The surface this binder covers on bacterial RNA polymerase subunit sigma-24 is built almost entirely from helices. It combines a hydrophobic patch of leucines, isoleucines and aromatic rings with a scattering of charged side chains, many of them arginine or lysine. The binder, a 67-residue miniprotein, lays its first helix across this surface and adds further contacts from its second.

Target sequence: MIEGEKLHIKKAKKGNKEAFGLLYDYYLPKIYRYIFLKVSNEQEAEDLTHEVFFSAWRNMRGYKDEGFPFSSWLYRIAKNAVIDSYRTAKNNISLSKTGEDDFKVIDRSGENLDIDFQLEKIKKTIPLLRQDYQDVIIMRFVEDLSHEEIAGSMGKSEGAIRLIQHRALKELKDLYENGNTNGTIIKEV

Starting binder sequence: QSSLGPNSPAEQEYLRRQLQALIEQLQLIQERLDEEAAAGSSDLSPEERHARASERAIRIVEARRRQ

A model of the two together, with the target as the first chain:
């Protein structure tokens, strides 16, 4: 949360572009990271990020702080933008995410001994999770959102978020360590 | 793609640190489960054991990040 965020929100709702600019500068890298970890493509993540902030600005007057933080509202817009992008990509049959290319998954002989290898591996593993698992993992452990903030962004209770969190961590661990939780599902072509 | 945009060197380093913490959590979960298996049977179901291991790993990593 940015210093003086409530005041900036109030001013931005009245059309103050400078106040919205402060919110934009603070949230821009956070929204970009969330989208990038879901779509694994820098250009697509940039495009979707800009779309999110254009939508946020257009809808700023309609934002109501009805028990959820501003971050929850922004991440809800971002989540919807990603979902919409999947519908467009699905219609066009994108892309490396179809996963049919053998990622050459590759080489386990090396034992993931250095941190750069581990970092690339986890970045490729997160998109393999269910969408709600991806959201909770990224929002909680990368963007450091509270369970309340995540609940607001996903339209779920905090209890549901905690349950999803545990299940998501279990599946992420299984995929990260084994390269599959069930070979038939991941290798299903 | 500007280094002043959403993916500056500072933001890249932030992502690196958060992912390293996440990887550590996964490792701690597995280590805890292995320790419990080696120590003998537990009355807890496999899902309950995973939930406890996850909660412990989260607390450990959060404590390390505050140092």
């Amino acid at each position: 949360m940015i210093e003086g965020e409530k005041l900036h929100i109030k001013k931005a709702k009245k059309g103050n572009k400078e106040a919205f600019g402060l919110l934009y500068d603070y949230y821009l890298p956070k929204i970009y990271r969330y989208i990038f970890l879901k779509v694994s493509n820098e250009q697509e993540a940039e495009d979707l990020t800009h779309e999110v902030f254009f939508s946020a600005w257009r809808n700023m007057r309609g934002y109501k702080d009805e028990g959820f933080p501003f971050s929850s509202w922004l991440y809800r817009i971002a989540k919807n933008a990603v979902i919409d992008s999947y519908r467009t990509a699905k219609n066009n049959i994108s892309l490396s995410k179809t996963g049919e290319d053998d990622f050459k998954v590759i080489d386990r002989s090396g034992e993931n001994l250095d941190i750069d290898f581990q970092l690339e591996k986890i970045k490729k593993t997160i998109p393999l999770l269910r969408q709600d698992y991806q959201d909770v993992i990224i929002m909680r452990f990368v963007e450091d959102l509270s369970h309340e903030e995540i609940a607001g962004s996903m339209g779920k209770s905090e209890g549901a978020i905690r349950l999803i969190q545990h299940r998501a961590l279990k599946e992420l661990k299984d995929l990260y360590e084994n390269g599959n939780t069930n070979g038939t599902i991941i290798k299903e072509v | 793609q500007s280094s002043l945009g959403p993916n500056s060197p500072a933001e890249q380093e932030y992502l690196r640190r958060q992912l390293q913490a996440l990887i550590e959590q996964l490792q701690l979960i597995q280590e805890r489960l292995d320790e419990e298996a080696a120590a003998g049977s537990s009355d807890l179901s496999p899902e309950e054991r995973h939930a406890r291991a996850s909660e412990r790993a989260i607390r450990i990593v959060e404590a390390r990040r505050r140092q």

Every structure here, and every gain, loss or lack of change, is a computational estimate and not a measurement. Each design makes one substitution in the parent, meaning the best design so far, and is compared with it. Substitutions always refer to binder residues.

Q1M leaves predicted affinity essentially unchanged. Position 1 is the tip of the binder's opening loop, where neither glutamine nor methionine makes a lasting contact with the target, so the extra hydrophobicity has nothing to act on. The starting design remains the parent.

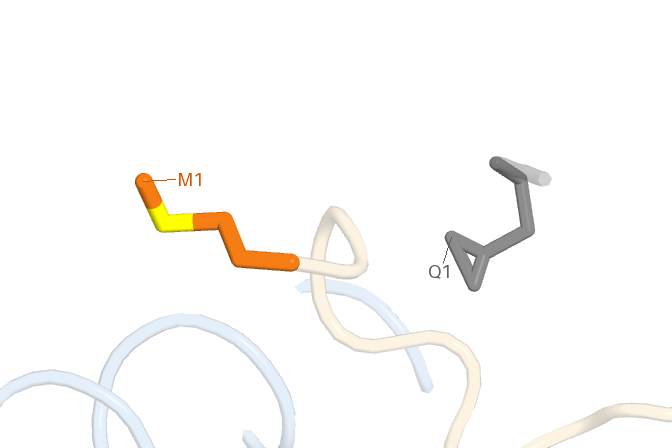
Q1M, with the old binder overlaid on the new pose and no target residue near enough to draw; close-ups show the old side chain in gray, the new one in orange and target residues in blue. The close-ups each come from a single predicted structure, whose polar contacts are dashed; only those that persist from model to model count as bonds in the text.

Q20R is level with the parent by the score and is not kept. In the first helix, glutamine rests against the target's I115, and arginine does the same without finding a partner for its charge. Elsewhere, the binder's L15 picks up a contact with target L37, to no evident benefit.

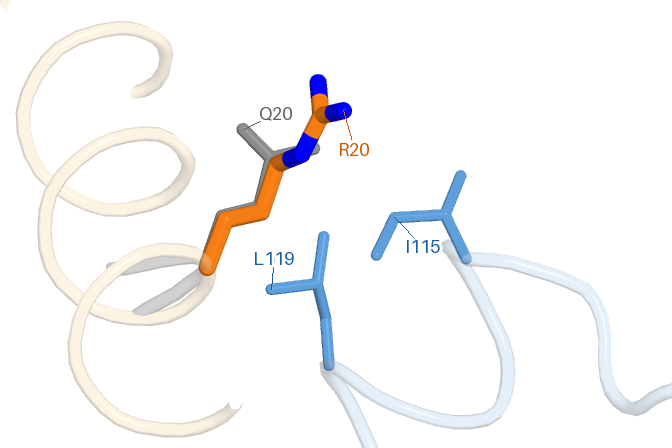
Q20R with target residues I115 and L119.

L15P is expected to reduce affinity sharply. The parent's leucine sits in the first helix against the target's R33, whereas the proline design yields no reliable bound structure. Proline lacks the backbone NH that a helix uses for hydrogen bonding, so it probably distorts the helix as well as removing the leucine's contact.

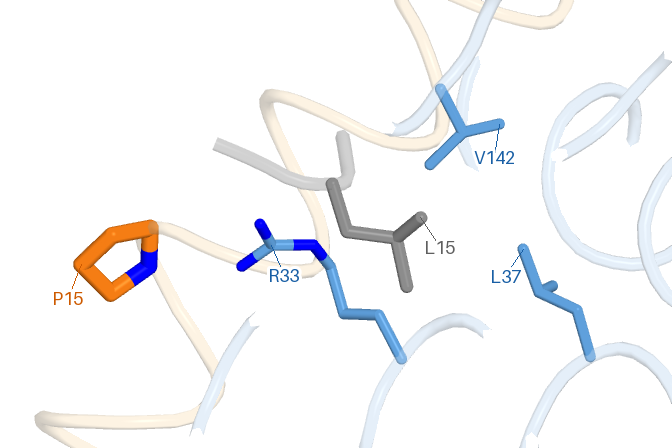
L15P overlaid on the parent's pose, with target residues R33, L37 and V142.

With I58W, predicted affinity holds steady, and the parent stays. This second-helix position lies against the target's F141 as either isoleucine or tryptophan. The binder's Q25 gains a contact with target L169, but binder E62 comes close to the like-charged target D144. The bulky ring seems to fit without offering a net advantage.

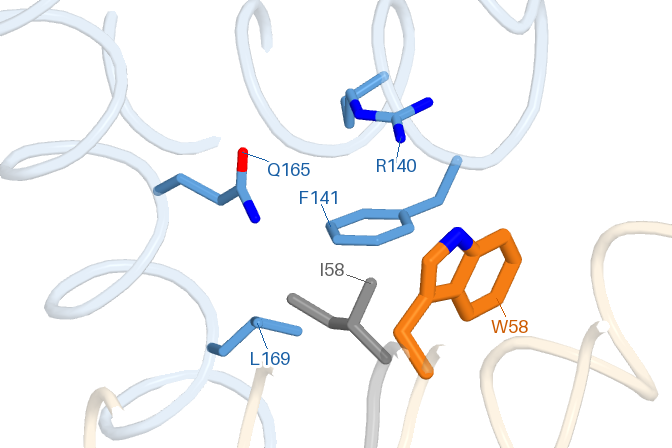
I58W with target residues R140, F141, Q165 and L169.

H50F is superior by the score and becomes the parent. Histidine at this second-helix position touches only the target's K170, while phenylalanine spreads across H166, L169, K170 and K173. The binder's L15 also gains the contact with target L37. Lysine is charged at its tip but has a long hydrocarbon stem, so these lysines and the neighboring leucine plausibly suit a nonpolar side chain better than a polar histidine.

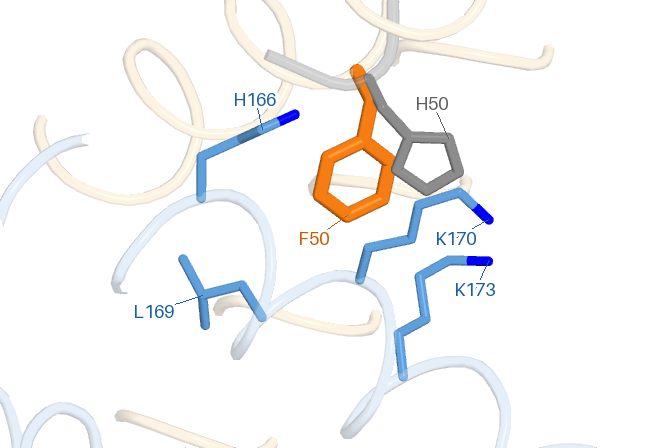
H50F with target residues H166, L169, K170 and K173.

For L15I, predicted affinity decreases steeply. The leucine now lies against both R33 and L37 of the target, and with isoleucine the complex can no longer be modelled with confidence. The two side chains have the same atoms, but isoleucine branches next to the backbone and is less at ease in a helix. Taken with the proline result, this suggests that the site depends on leucine's shape and helical preference, beyond hydrophobicity alone.

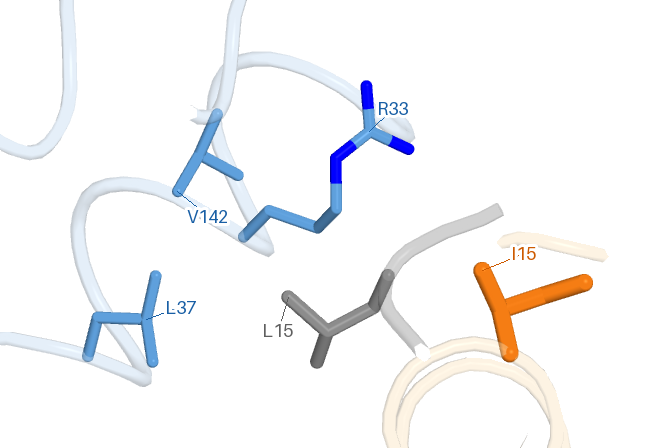
L15I overlaid on the parent's pose, with target residues R33, L37 and V142.

F50V makes no appreciable difference to predicted affinity, so phenylalanine stays. Valine keeps the contact with target K170 but gives up H166, L169 and K173. Meanwhile, binder I29 gains target L169 and binder L15 loses target L37. This tempers the reading of H50F: if a small side chain does about as well, nonpolar character may matter more here than the breadth of the ring's contacts.

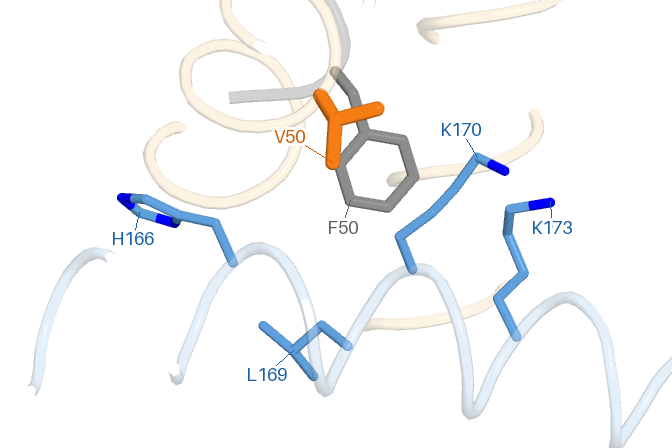
F50V with target residues H166, L169, K170 and K173.

L26I ties with the parent by the score and is set aside. Leucine in the first helix meets the target's L172, K173 and Y176. Isoleucine lets go of Y176, while binder E47 forms a hydrogen bond to target H166. The same swap that is so costly at position 15 is tolerated here, which shows how much a conservative substitution depends on its surroundings.

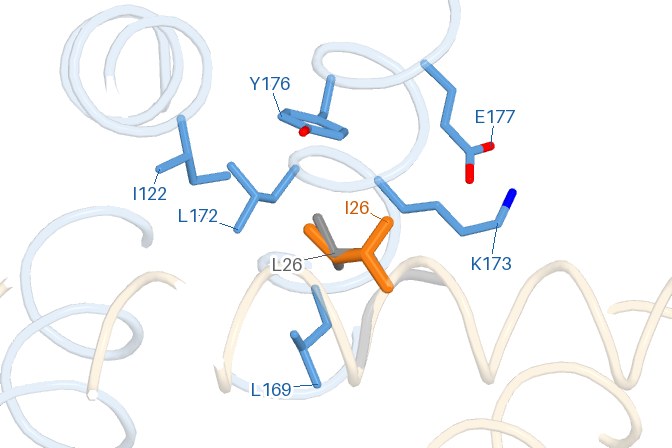
L26I with target residues I122, L169, L172, K173, Y176 and E177.

F50W is expected neither to enhance nor to reduce affinity, and it is not adopted. Tryptophan covers the same target residues as phenylalanine and adds a hydrogen bond to the backbone of H166. However, binder I29 loses its contact with target K173, and binder R65 loses a salt bridge with target D144. These changes may offset one another, and position 50 appears to accept hydrophobic side chains of very different sizes.

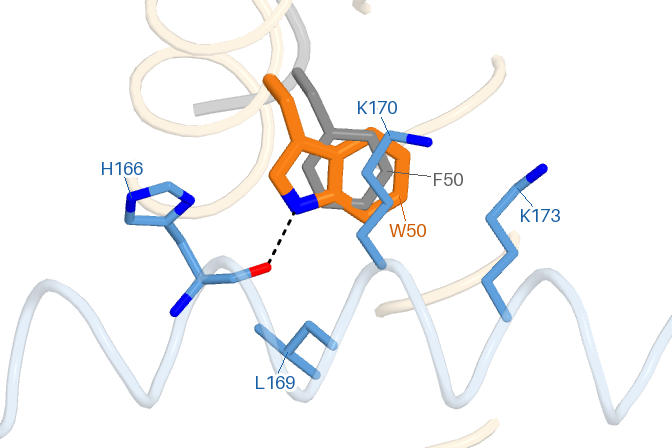
F50W with target residues H166, L169, K170 and K173.

Predicted affinity stays about the same with Q20F, leaving the parent in place. Glutamine in the current parent touches the target's I115 and L119, and phenylalanine retains only I115. Since amide, basic and aromatic side chains all fare alike, this position probably contributes little that is specific.

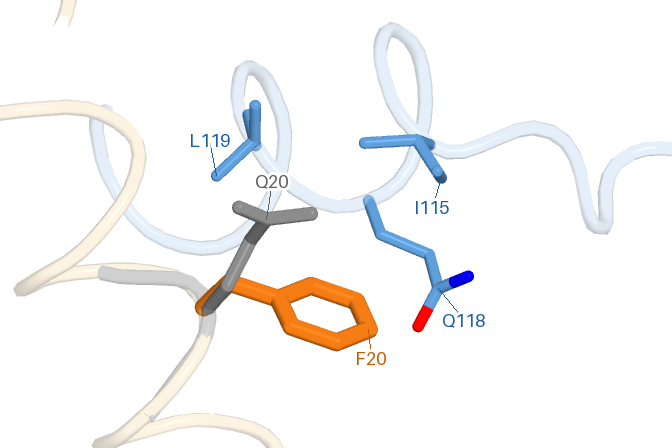
Q20F with target residues I115, Q118 and L119.

L22E is far inferior by the score. Leucine projects from the first helix onto the target's F141 and L172, within the hydrophobic patch, and the glutamate design has no dependable docked pose. The likely cause is the cost of stripping water from a carboxylate and placing it among nonpolar groups that cannot compensate for its charge.

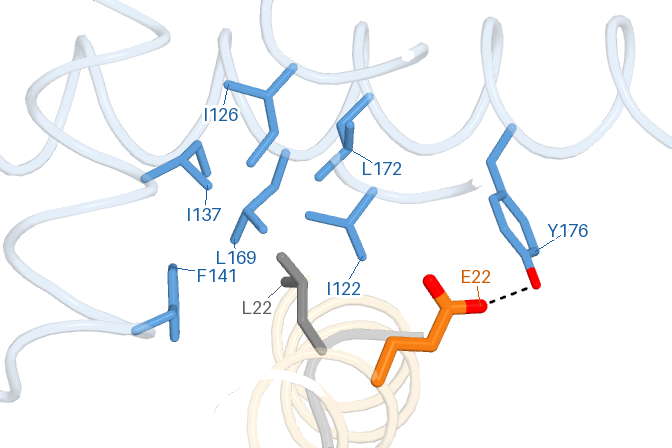
L22E with target residues I122, I126, I137, F141, L169, L172 and Y176.

I58V brings a large decrease in predicted affinity. Valine still touches the target's F141, just as isoleucine does, so the contacts do not explain the loss. Because the larger tryptophan is tolerated, one possibility is that this position needs a minimum bulk, either to fill the space beside F141 or to support the binder's own fold.

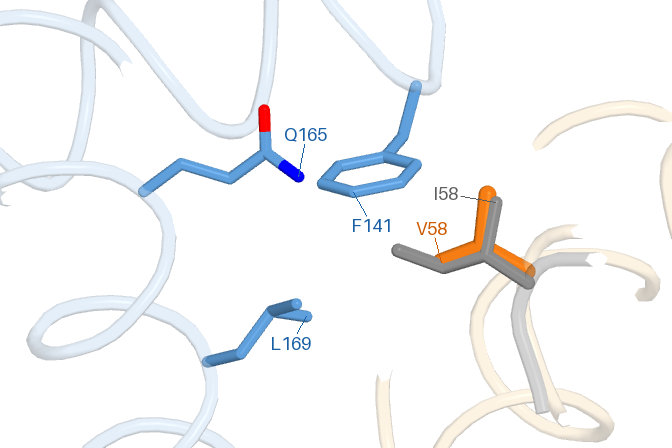
I58V with target residues F141, Q165 and L169.

E11K is expected to reduce affinity greatly. Near the start of the first helix, glutamate lies against the target's P29 and forms a salt bridge with its R33. With lysine, no convincing complex is obtained. Reversing the charge would replace attraction to R33 with repulsion, which may be enough to unseat this end of the binder.

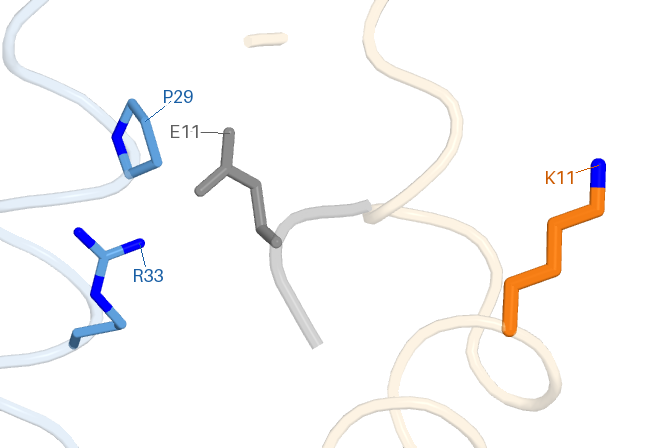
E11K overlaid on the parent's pose, with target residues P29 and R33.

I23V is comparable to the parent by the score and is not carried forward. Isoleucine in the first helix contacts the target's Q118, L119, I122 and Y176, and valine keeps all but L119. The remaining packing apparently suffices, so trimming one carbon is harmless here although it is costly at position 58.

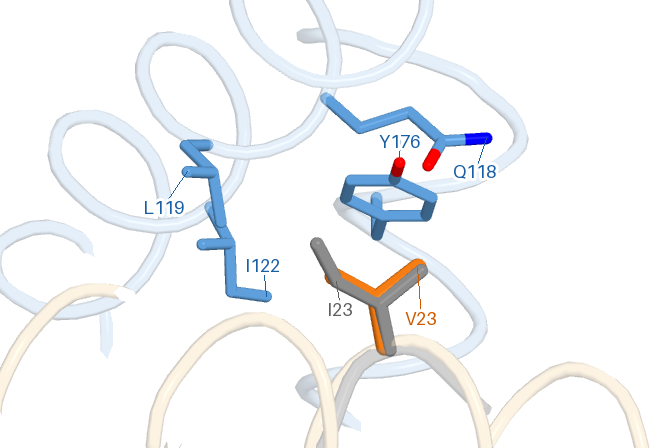
I23V with target residues Q118, L119, I122 and Y176.

With R16E, predicted affinity decreases markedly. The parent's arginine, in the first helix, leans on the target's L119, whereas glutamate holds no stable contact and the binder shifts position. Binder Q18 loses its hydrogen bonds to the backbone of target F141 and V142, and binder Q30 stops packing against target K173. In the starting design R16 forms a salt bridge with target D116, so repulsion from that acid is a plausible cause, although the bridge is not seen in the current parent.

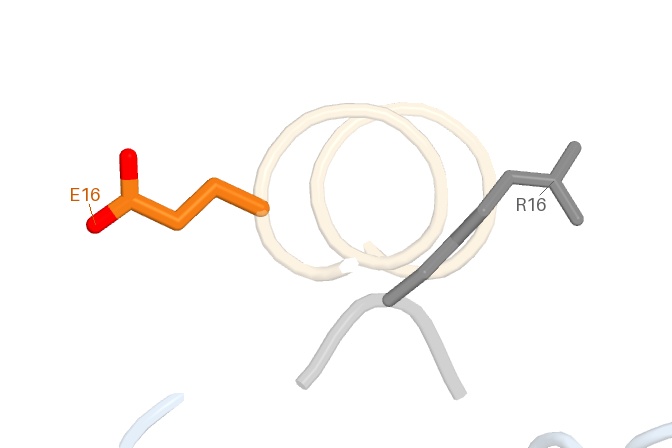
R16E, with the old binder overlaid on the new pose and no target residue near enough to draw.

Q18R increases predicted affinity and becomes the parent. Glutamine in the first helix hydrogen-bonds to the backbone of the target's F141 and V142 and also rests on V142. Arginine gives up the hydrogen bond to V142, keeps the other interactions and reaches D144, in a target loop, to form a salt bridge. Its length and positive charge probably account for the gain, adding an ionic partner while preserving most of what glutamine does.

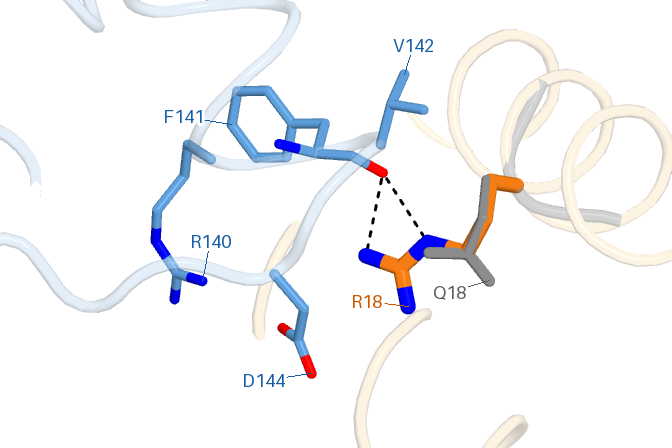
Q18R with target residues R140, F141, V142 and D144.

The best design overall is H50F+Q18R, which is superior to the starting design by the score and has a confidently predicted interface.

Final binder sequence: QSSLGPNSPAEQEYLRRRLQALIEQLQLIQERLDEEAAAGSSDLSPEERFARASERAIRIVEARRRQ

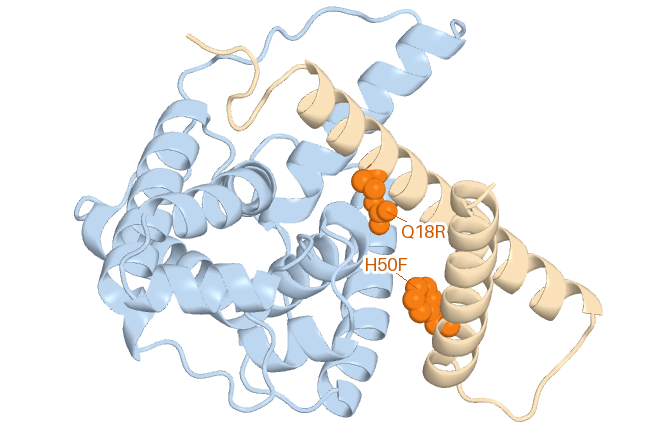
The whole final complex, with the target in pale blue, the binder in pale orange and the side chains that differ from the start as orange spheres.

For this target, the predictions favor a binder with a hydrophobic contact face and well-matched charges around it. On the binder, they favor leucine at 15 against target R33 and L37, leucine at 22 against F141 and L172, and isoleucine or the larger tryptophan at 58 beside F141. Position 50 does well with a nonpolar side chain near target K170, whether phenylalanine, valine or tryptophan. The preferred charges are glutamate at 11 for target R33, arginine at 16 near L119 and D116, and arginine at 18 for D144.

Binder positions 23 and 26 accept the modest hydrophobic changes tried, and positions 1 and 20 appear permissive. The predictions argue against proline or isoleucine at 15, an acid in the hydrophobic patch at 22, shrinking 58 to valine, and reversing the charge at 11 or 16.